Target, retinol dehydrogenase 5 from Neognathae (possibly a single domain of the protein): MWQYFLLVALVWALVWLVRDRQTLPSVKDKHVFITGCDSGFGNLLARRLARRGYRVLAACLTQKGADSLQRGCAGHLRTTLLDVTCSESIRRAAEWVRAEVGEKG

Starting design, a 79-residue minibinder: SDEIEDLLKKLQTGGRKGQIKTVKKLIKAKKKNRDSMSREEILSLKAFIRVYADQMIMVLRDEGEYEVAEDLEKKVASQ

Backbone model:
């Protein structure tokens, strides 16, 4: 349950880079990881950042939420499943994020 | 604790108003339950709250909800 430290550290670094976008020459080469994207603030932020040209990595609790977000969003948006209360889910999402960021898309 | 786990589950599926309330409850629950949590659990939860609240603050500021965003930022900074 509390074994999401690595994922949280990755999420913090990616979110911090987006907030500091004024120091970067282009935001289009930057990845942003957003959690809770099925609904609410996460959903809105994911769609807005993707439209602004960020490479959005959106974590959703349910496949239905992920599919809905994917269909409704223009721009570079990739989804994964994440349950923040489950350590195996956190490890899988962290591996996925690392793979996506390492591709340098 | 069961309280923090329940709040984390609620946060993942909530609407906007519910999510703001839940983040504030998480901050209070972290303080309340700190004696039953390891140092690593406290730090991880603190970091998670910071990340999730920053997502919310970005949206709130974009929408001109500066008073709500500032209130949330103060609460997160004082955790």

The site combines a target strand carrying Ile34 and Thr35, a helix running through Phe41, Leu45, Arg48 and Arg52, and loops around Ser39, Leu61 and Asp83 to Thr85. Binder helix 1 lies against the last of these loops, and helix 2 meets target Phe41. Helix 3 crosses the strand and the helix, bringing acidic side chains to the target's arginines. All structures and effects on binding are computed, and none of these binders has been made or assayed. Each round mutates the reference, which is the best design up to that point.

Round 1 introduces Arg16→Trp, which is predicted to impair binding severely. In the starting design, this helix 2 arginine lies against target Gly40, Phe41 and Leu44. With tryptophan, the binder has no reliable placement on the target. A rigid, bulky ring may fit this surface less well than a flexible, charged chain.

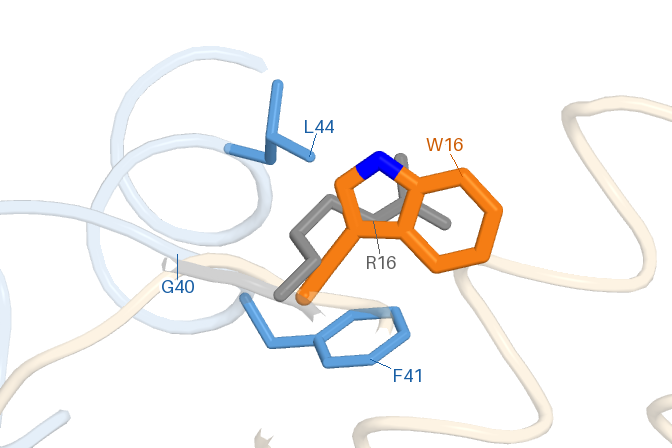
Arg16→Trp near target Gly40, Phe41 and Leu44, with the old side chain in gray, the new one in orange and target residues in blue. Each close-up shows one of several predicted models, with close polar atoms joined by dashes; only those that persist from model to model count as bonds in the text.

In round 2, Ile4→Val scores about level with the reference and is not kept. Neither side chain makes a lasting target contact from this helix 1 position, which may be why removing a carbon matters little. Elsewhere, binder Ser44 loses its contact with target Tyr4.

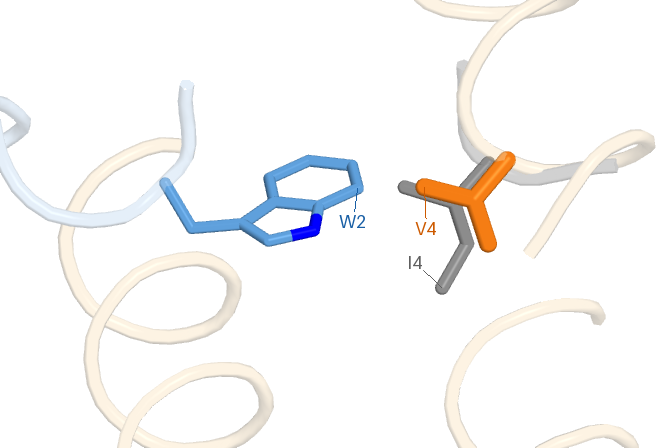
Ile4→Val, shown with target Trp2.

Round 3 combines Ser1→Leu/Lys9→Leu/Phe48→Ile and is computed to be unfavorable. Binder position 1 loses a faint contact with target Met1, while Leu9 rests on target Thr85 as the lysine did. In helix 3, Ile48 only grazes target Val84, against which the phenylalanine packed. Binder Tyr52 gains contact with target Thr35, and binder Glu5 leaves target Thr85. Poorer packing by the smaller residue at position 48 is a plausible cause, although the mutations cannot be separated.

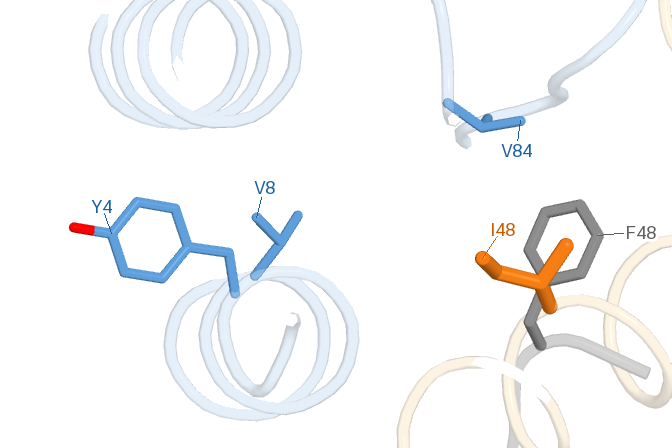
Phe48→Ile with target Tyr4, Val8 and Val84.

Ser1→Val/Lys9→Ser/Arg50→Met, in round 4, scores far below the reference. The variant yields no dependable complex. Of the original residues, Lys9 packs against target Thr85, Ser1 brushes target Met1, and Arg50 in helix 3 has no persistent partner on the target. Serine may be too short to replace the lysine, but these modest contacts do not readily explain so large a drop.

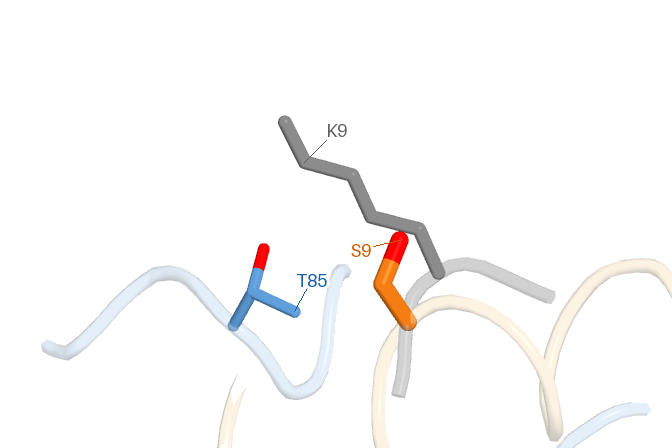
Lys9→Ser beside target Thr85.

Round 5 tests Gln12→Met/Met56→Lys/Glu63→Thr, a set computed to be strongly unfavorable. In the reference, Gln12 of helix 1 fits against target Leu61, Asp83 and Val84, hydrogen bonding to Asp83 and the Val84 backbone. From helix 3, Met56 covers target Phe41 and Glu63 forms a salt bridge with target Arg48. The variant cannot be placed with confidence, and each mutation could contribute: methionine lacks the glutamine amide, lysine brings charge into a hydrophobic contact, and threonine cannot form the salt bridge.

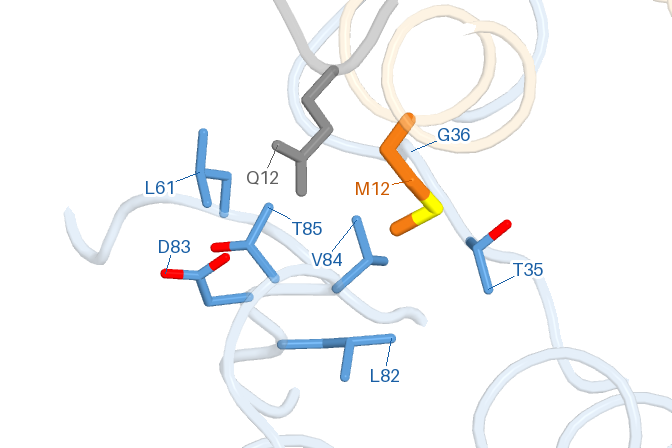
Gln12→Met among target residues including Leu61, Asp83, Val84 and Thr85.

In round 6, Arg16→Leu is predicted to impair binding. The arginine's contacts with target Gly40, Phe41 and Leu44 give way to an uncertain binding mode. Since leucine and tryptophan both fare worse, bulk alone is an unlikely explanation, and the position may need arginine's reach or its polar tip.

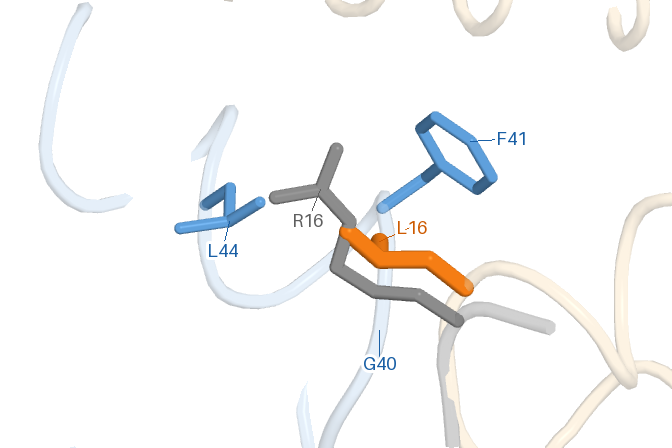
Arg16→Leu with target Gly40, Phe41 and Leu44.

Round 7 pairs Ser44→Ala/Glu63→Asp, which scores above the starting design and becomes the reference. Both positions lie in helix 3. Where Ser44 packed against target Tyr4, alanine lightly touches Tyr4 and Leu7. The shorter Asp63 keeps the salt bridge to target Arg48 without the glutamate's packing, and binder Arg16 now sits near that same positive charge. These contacts do not account for the gain, although alanine's preference for helices may contribute.

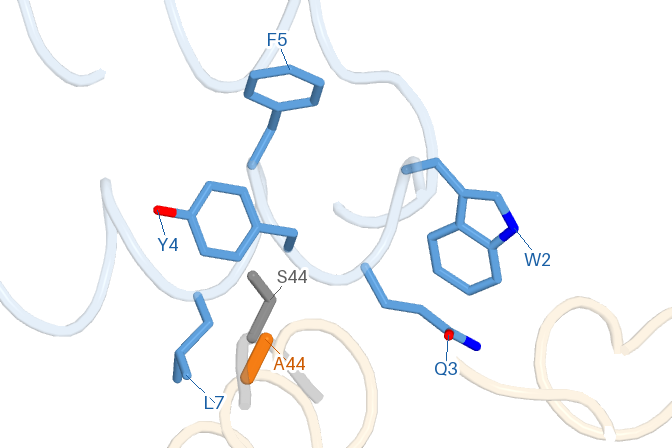
Ser44→Ala near the target's N-terminal residues, including Tyr4 and Leu7.

Arg16→Leu/Met56→Leu/Asp63→Glu follows in round 8 and scores far below the new reference. No reliable complex emerges. Arg16 and Met56 both contact target Phe41 in the reference, so the variant changes that residue's surroundings from two binder helices at once. Leucine at position 16 would remove the like-charge approach to target Arg48, but it was already unfavorable alone. Glutamate at position 63 seems a weaker suspect, having paired with target Arg48 in the starting design.

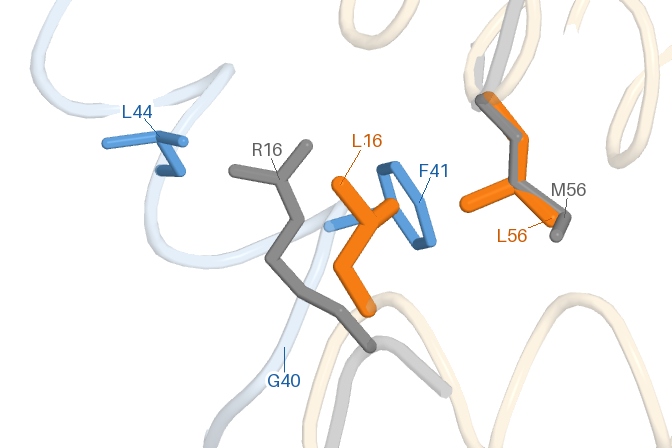
Arg16→Leu/Met56→Leu laid onto the reference pose, with target Gly40, Phe41 and Leu44.

Round 9 introduces Glu5→Ile/Gln55→Phe/Met58→Trp, which is predicted to improve binding and is carried forward. In helix 1, Ile5 contacts target Thr85, whereas the glutamate also reached target Trp2. In helix 3, Phe55 takes over the glutamine's packing against target Ile34 and Leu45. The clearest change is at position 58, where methionine met only target Leu45 and tryptophan extends across Leu45, Arg48, Leu49 and Arg52. Its broad ring suits a surface of leucines and the aliphatic stems of arginines, and may underlie the gain, though it is not tested alone. Binder Val59 also picks up target Leu44, while binder Arg16 leaves target Gly40.

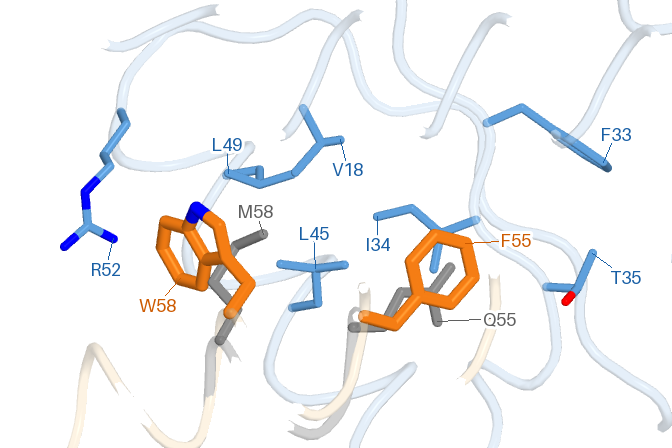
Gln55→Phe/Met58→Trp with target residues including Ile34, Leu45, Leu49 and Arg52.

In round 10, Tyr52→Leu is computed to be highly unfavorable. This helix 3 tyrosine only skims target Thr35, Gly36 and Gly42, yet its replacement leaves the binder without a well-defined position. Such light contacts do not explain the size of the effect. Possibly a flat ring with a hydroxyl suits the backbone exposed at these glycines better than a branched aliphatic chain does.

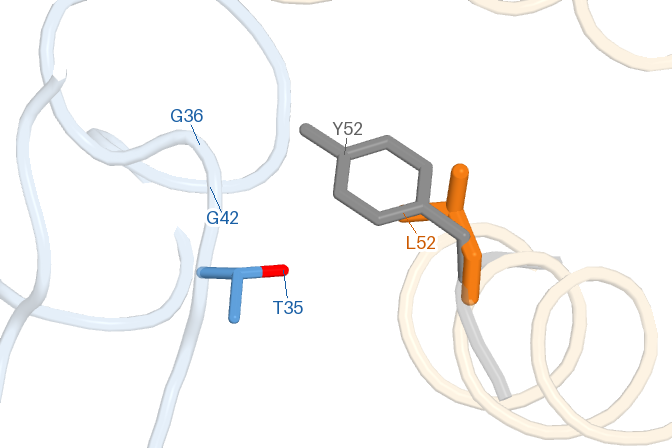
Tyr52→Leu superimposed on the reference pose, with target Thr35, Gly36 and Gly42.

Round 11, Ile5→Lys/Arg39→Glu/Phe55→Gln, leaves predicted binding essentially unchanged, and the reference stands. Lys5 contacts target Thr85 as isoleucine did, and neither residue at binder position 39 engages the target steadily. Gln55 retains the packing against target Ile34 and Leu45 and adds hydrogen bonds to the side chain and backbone of Thr35. Binder Leu8 and Tyr52 gain packing against target Val84 and Thr35, respectively. Polar bonding at position 55 may therefore offset the loss of the aromatic ring.

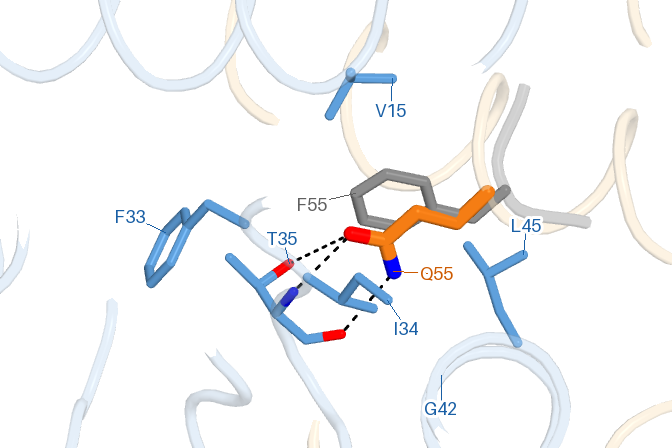
Phe55→Gln with target residues including Ile34, Thr35 and Leu45.

With Lys9→Arg/Ala44→Trp/Trp58→Gln, round 12 scores far below the reference. The original Lys9 is only marginally in contact with target Thr85, Ala44 sits against target Tyr4, and Trp58 covers the target helix from Leu45 to Arg52. The variant's placement is too uncertain to assign new contacts. Lost coverage at position 58 and crowding at position 44 are both possible causes.

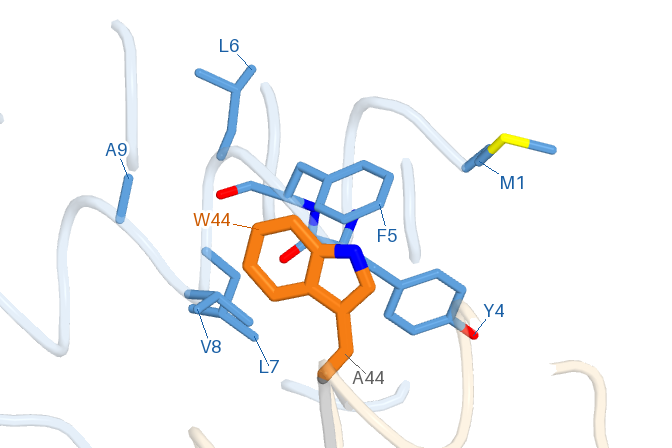
Ala44→Trp laid onto the reference pose, with target residues including Tyr4, Phe5, Leu7 and Val8.

Round 13 applies Gln19→Ala/Met56→Leu/Trp58→Met and is predicted to impair binding greatly. Here too, no trustworthy complex results. In the reference, Gln19 of helix 2 lies against target Gly40 and Phe41 and hydrogen bonds to the Phe41 backbone, which an alanine side chain cannot do. The other mutations reshape a further contact with target Phe41 and remove the tryptophan ring, so several losses may add together.

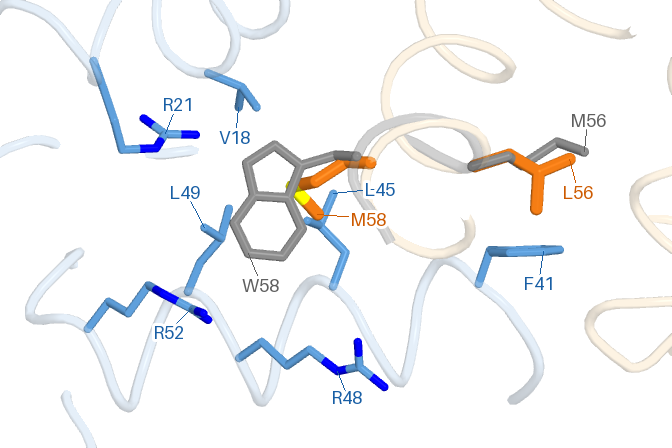
Trp58→Met/Met56→Leu overlaid on the reference pose, with target residues including Phe41, Leu45, Arg48, Leu49 and Arg52.

In round 14, Gly14→His/Ala44→Trp is computed to be strongly unfavorable. His14, in the loop after helix 1, preserves the glycine's backbone hydrogen bond to target Ser39. Trp44 meets target Phe5 instead of Tyr4, and binder Arg16 regains target Gly40. The contacts reveal no obvious defect. The loop may need glycine's flexibility, or tryptophan may be too large at position 44, which would also fit round 12.

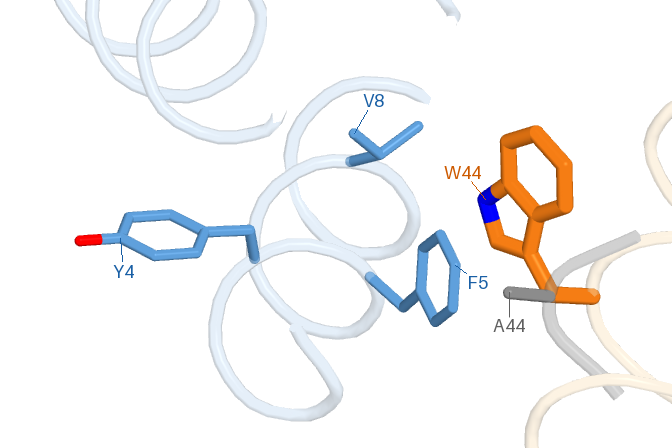
Ala44→Trp with target Tyr4, Phe5 and Val8.

Phe48→Tyr, in round 15, is computed to be favorable and enters the reference. The phenylalanine made only glancing contact with target Thr35 and Val84, whereas tyrosine hydrogen bonds to Thr35. One helical turn away, binder Tyr52 gains a hydrogen bond to the backbone of target Gly42. The added hydroxyl is the only chemical difference, and it probably helps by giving the target threonine a polar partner while preserving the ring.

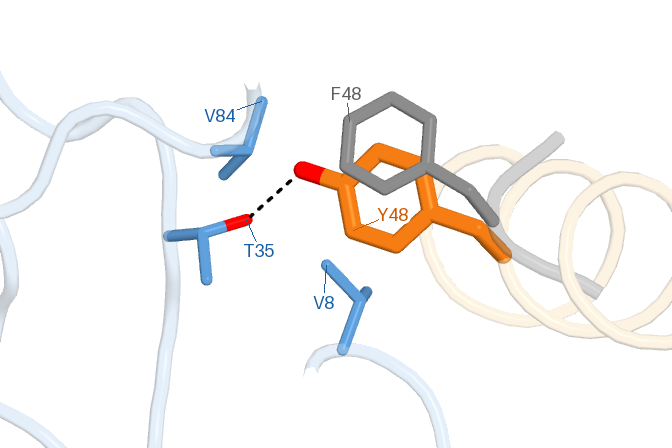
Phe48→Tyr with target Val8, Thr35 and Val84.

Round 16 tests Ile5→Lys/Phe55→Gln/Trp58→Met, which scores below the reference and is not kept. Lys5 has a weaker contact with target Thr85 than isoleucine had. Gln55 keeps target Ile34 and Leu45 and bonds to the Thr35 backbone. Met58 reaches only target Leu45, giving up Arg48, Leu49 and Arg52. Elsewhere in the binder, Tyr52 loses its bond to target Gly42, Arg16 exchanges target Leu44 for Gly40, and Leu8 gains target Val84. Because the mutations at positions 5 and 55 belonged to a neutral set in round 11, loss of the tryptophan is the likeliest cause, although the backgrounds differ.

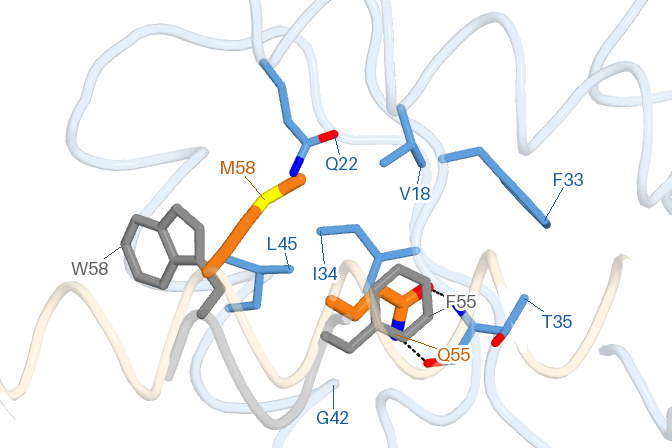
Phe55→Gln/Trp58→Met with target residues including Ile34, Thr35, Gly42 and Leu45.

The best design overall is that of round 15, which carries Glu5→Ile/Ser44→Ala/Phe48→Tyr/Gln55→Phe/Met58→Trp/Glu63→Asp. It scores far above the starting design, and its interface is predicted with confidence.

Final design: SDEIIDLLKKLQTGGRKGQIKTVKKLIKAKKKNRDSMSREEILALKAYIRVYADFMIWVLRDDGEYEVAEDLEKKVASQ

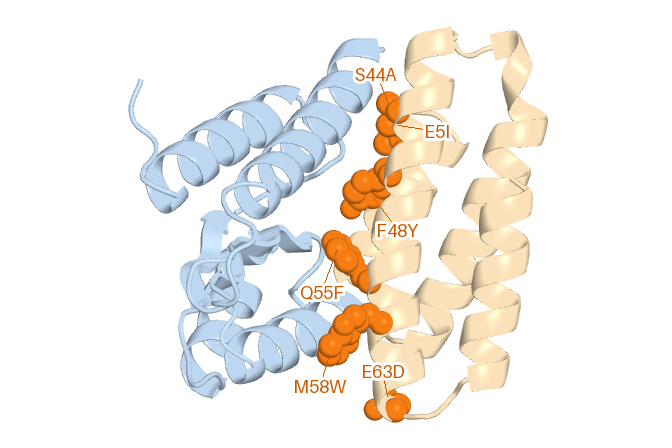
The whole final complex, with the target in pale blue, the binder in pale orange and the side chains that differ from the start as orange spheres.

Against this target, the predictions favor a hydrophobic face on helix 3, supported by hydrogen bonds and salt bridges. They point to a broad aromatic side chain at binder position 58, covering target Leu45, Arg48, Leu49 and Arg52, with binder Asp62 and Asp63 complementing the arginines. Target Phe41 is surrounded by binder Ile20, Met56, Val59 and Leu60, together with Arg16 and Gln19. Tyrosines are preferred at binder positions 48 and 52, where they bond to target Thr35 and the Gly42 backbone. The best design also keeps Gln12 bonded to target Asp83 and the Val84 backbone, and the backbone of binder Thr13 and Gly14 bonded to target Ser39. Binder position 55 appears to accept phenylalanine or glutamine, and position 5 isoleucine or lysine.

The predictions most directly disfavor leucine or tryptophan in place of binder Arg16, and leucine in place of Tyr52. With less certainty, since the evidence comes from combined mutations, they also argue against a bulky residue at binder position 44, smaller residues at 48 and 58, replacement of Gly14 or Met56, and loss of the glutamine amides at 12 and 19.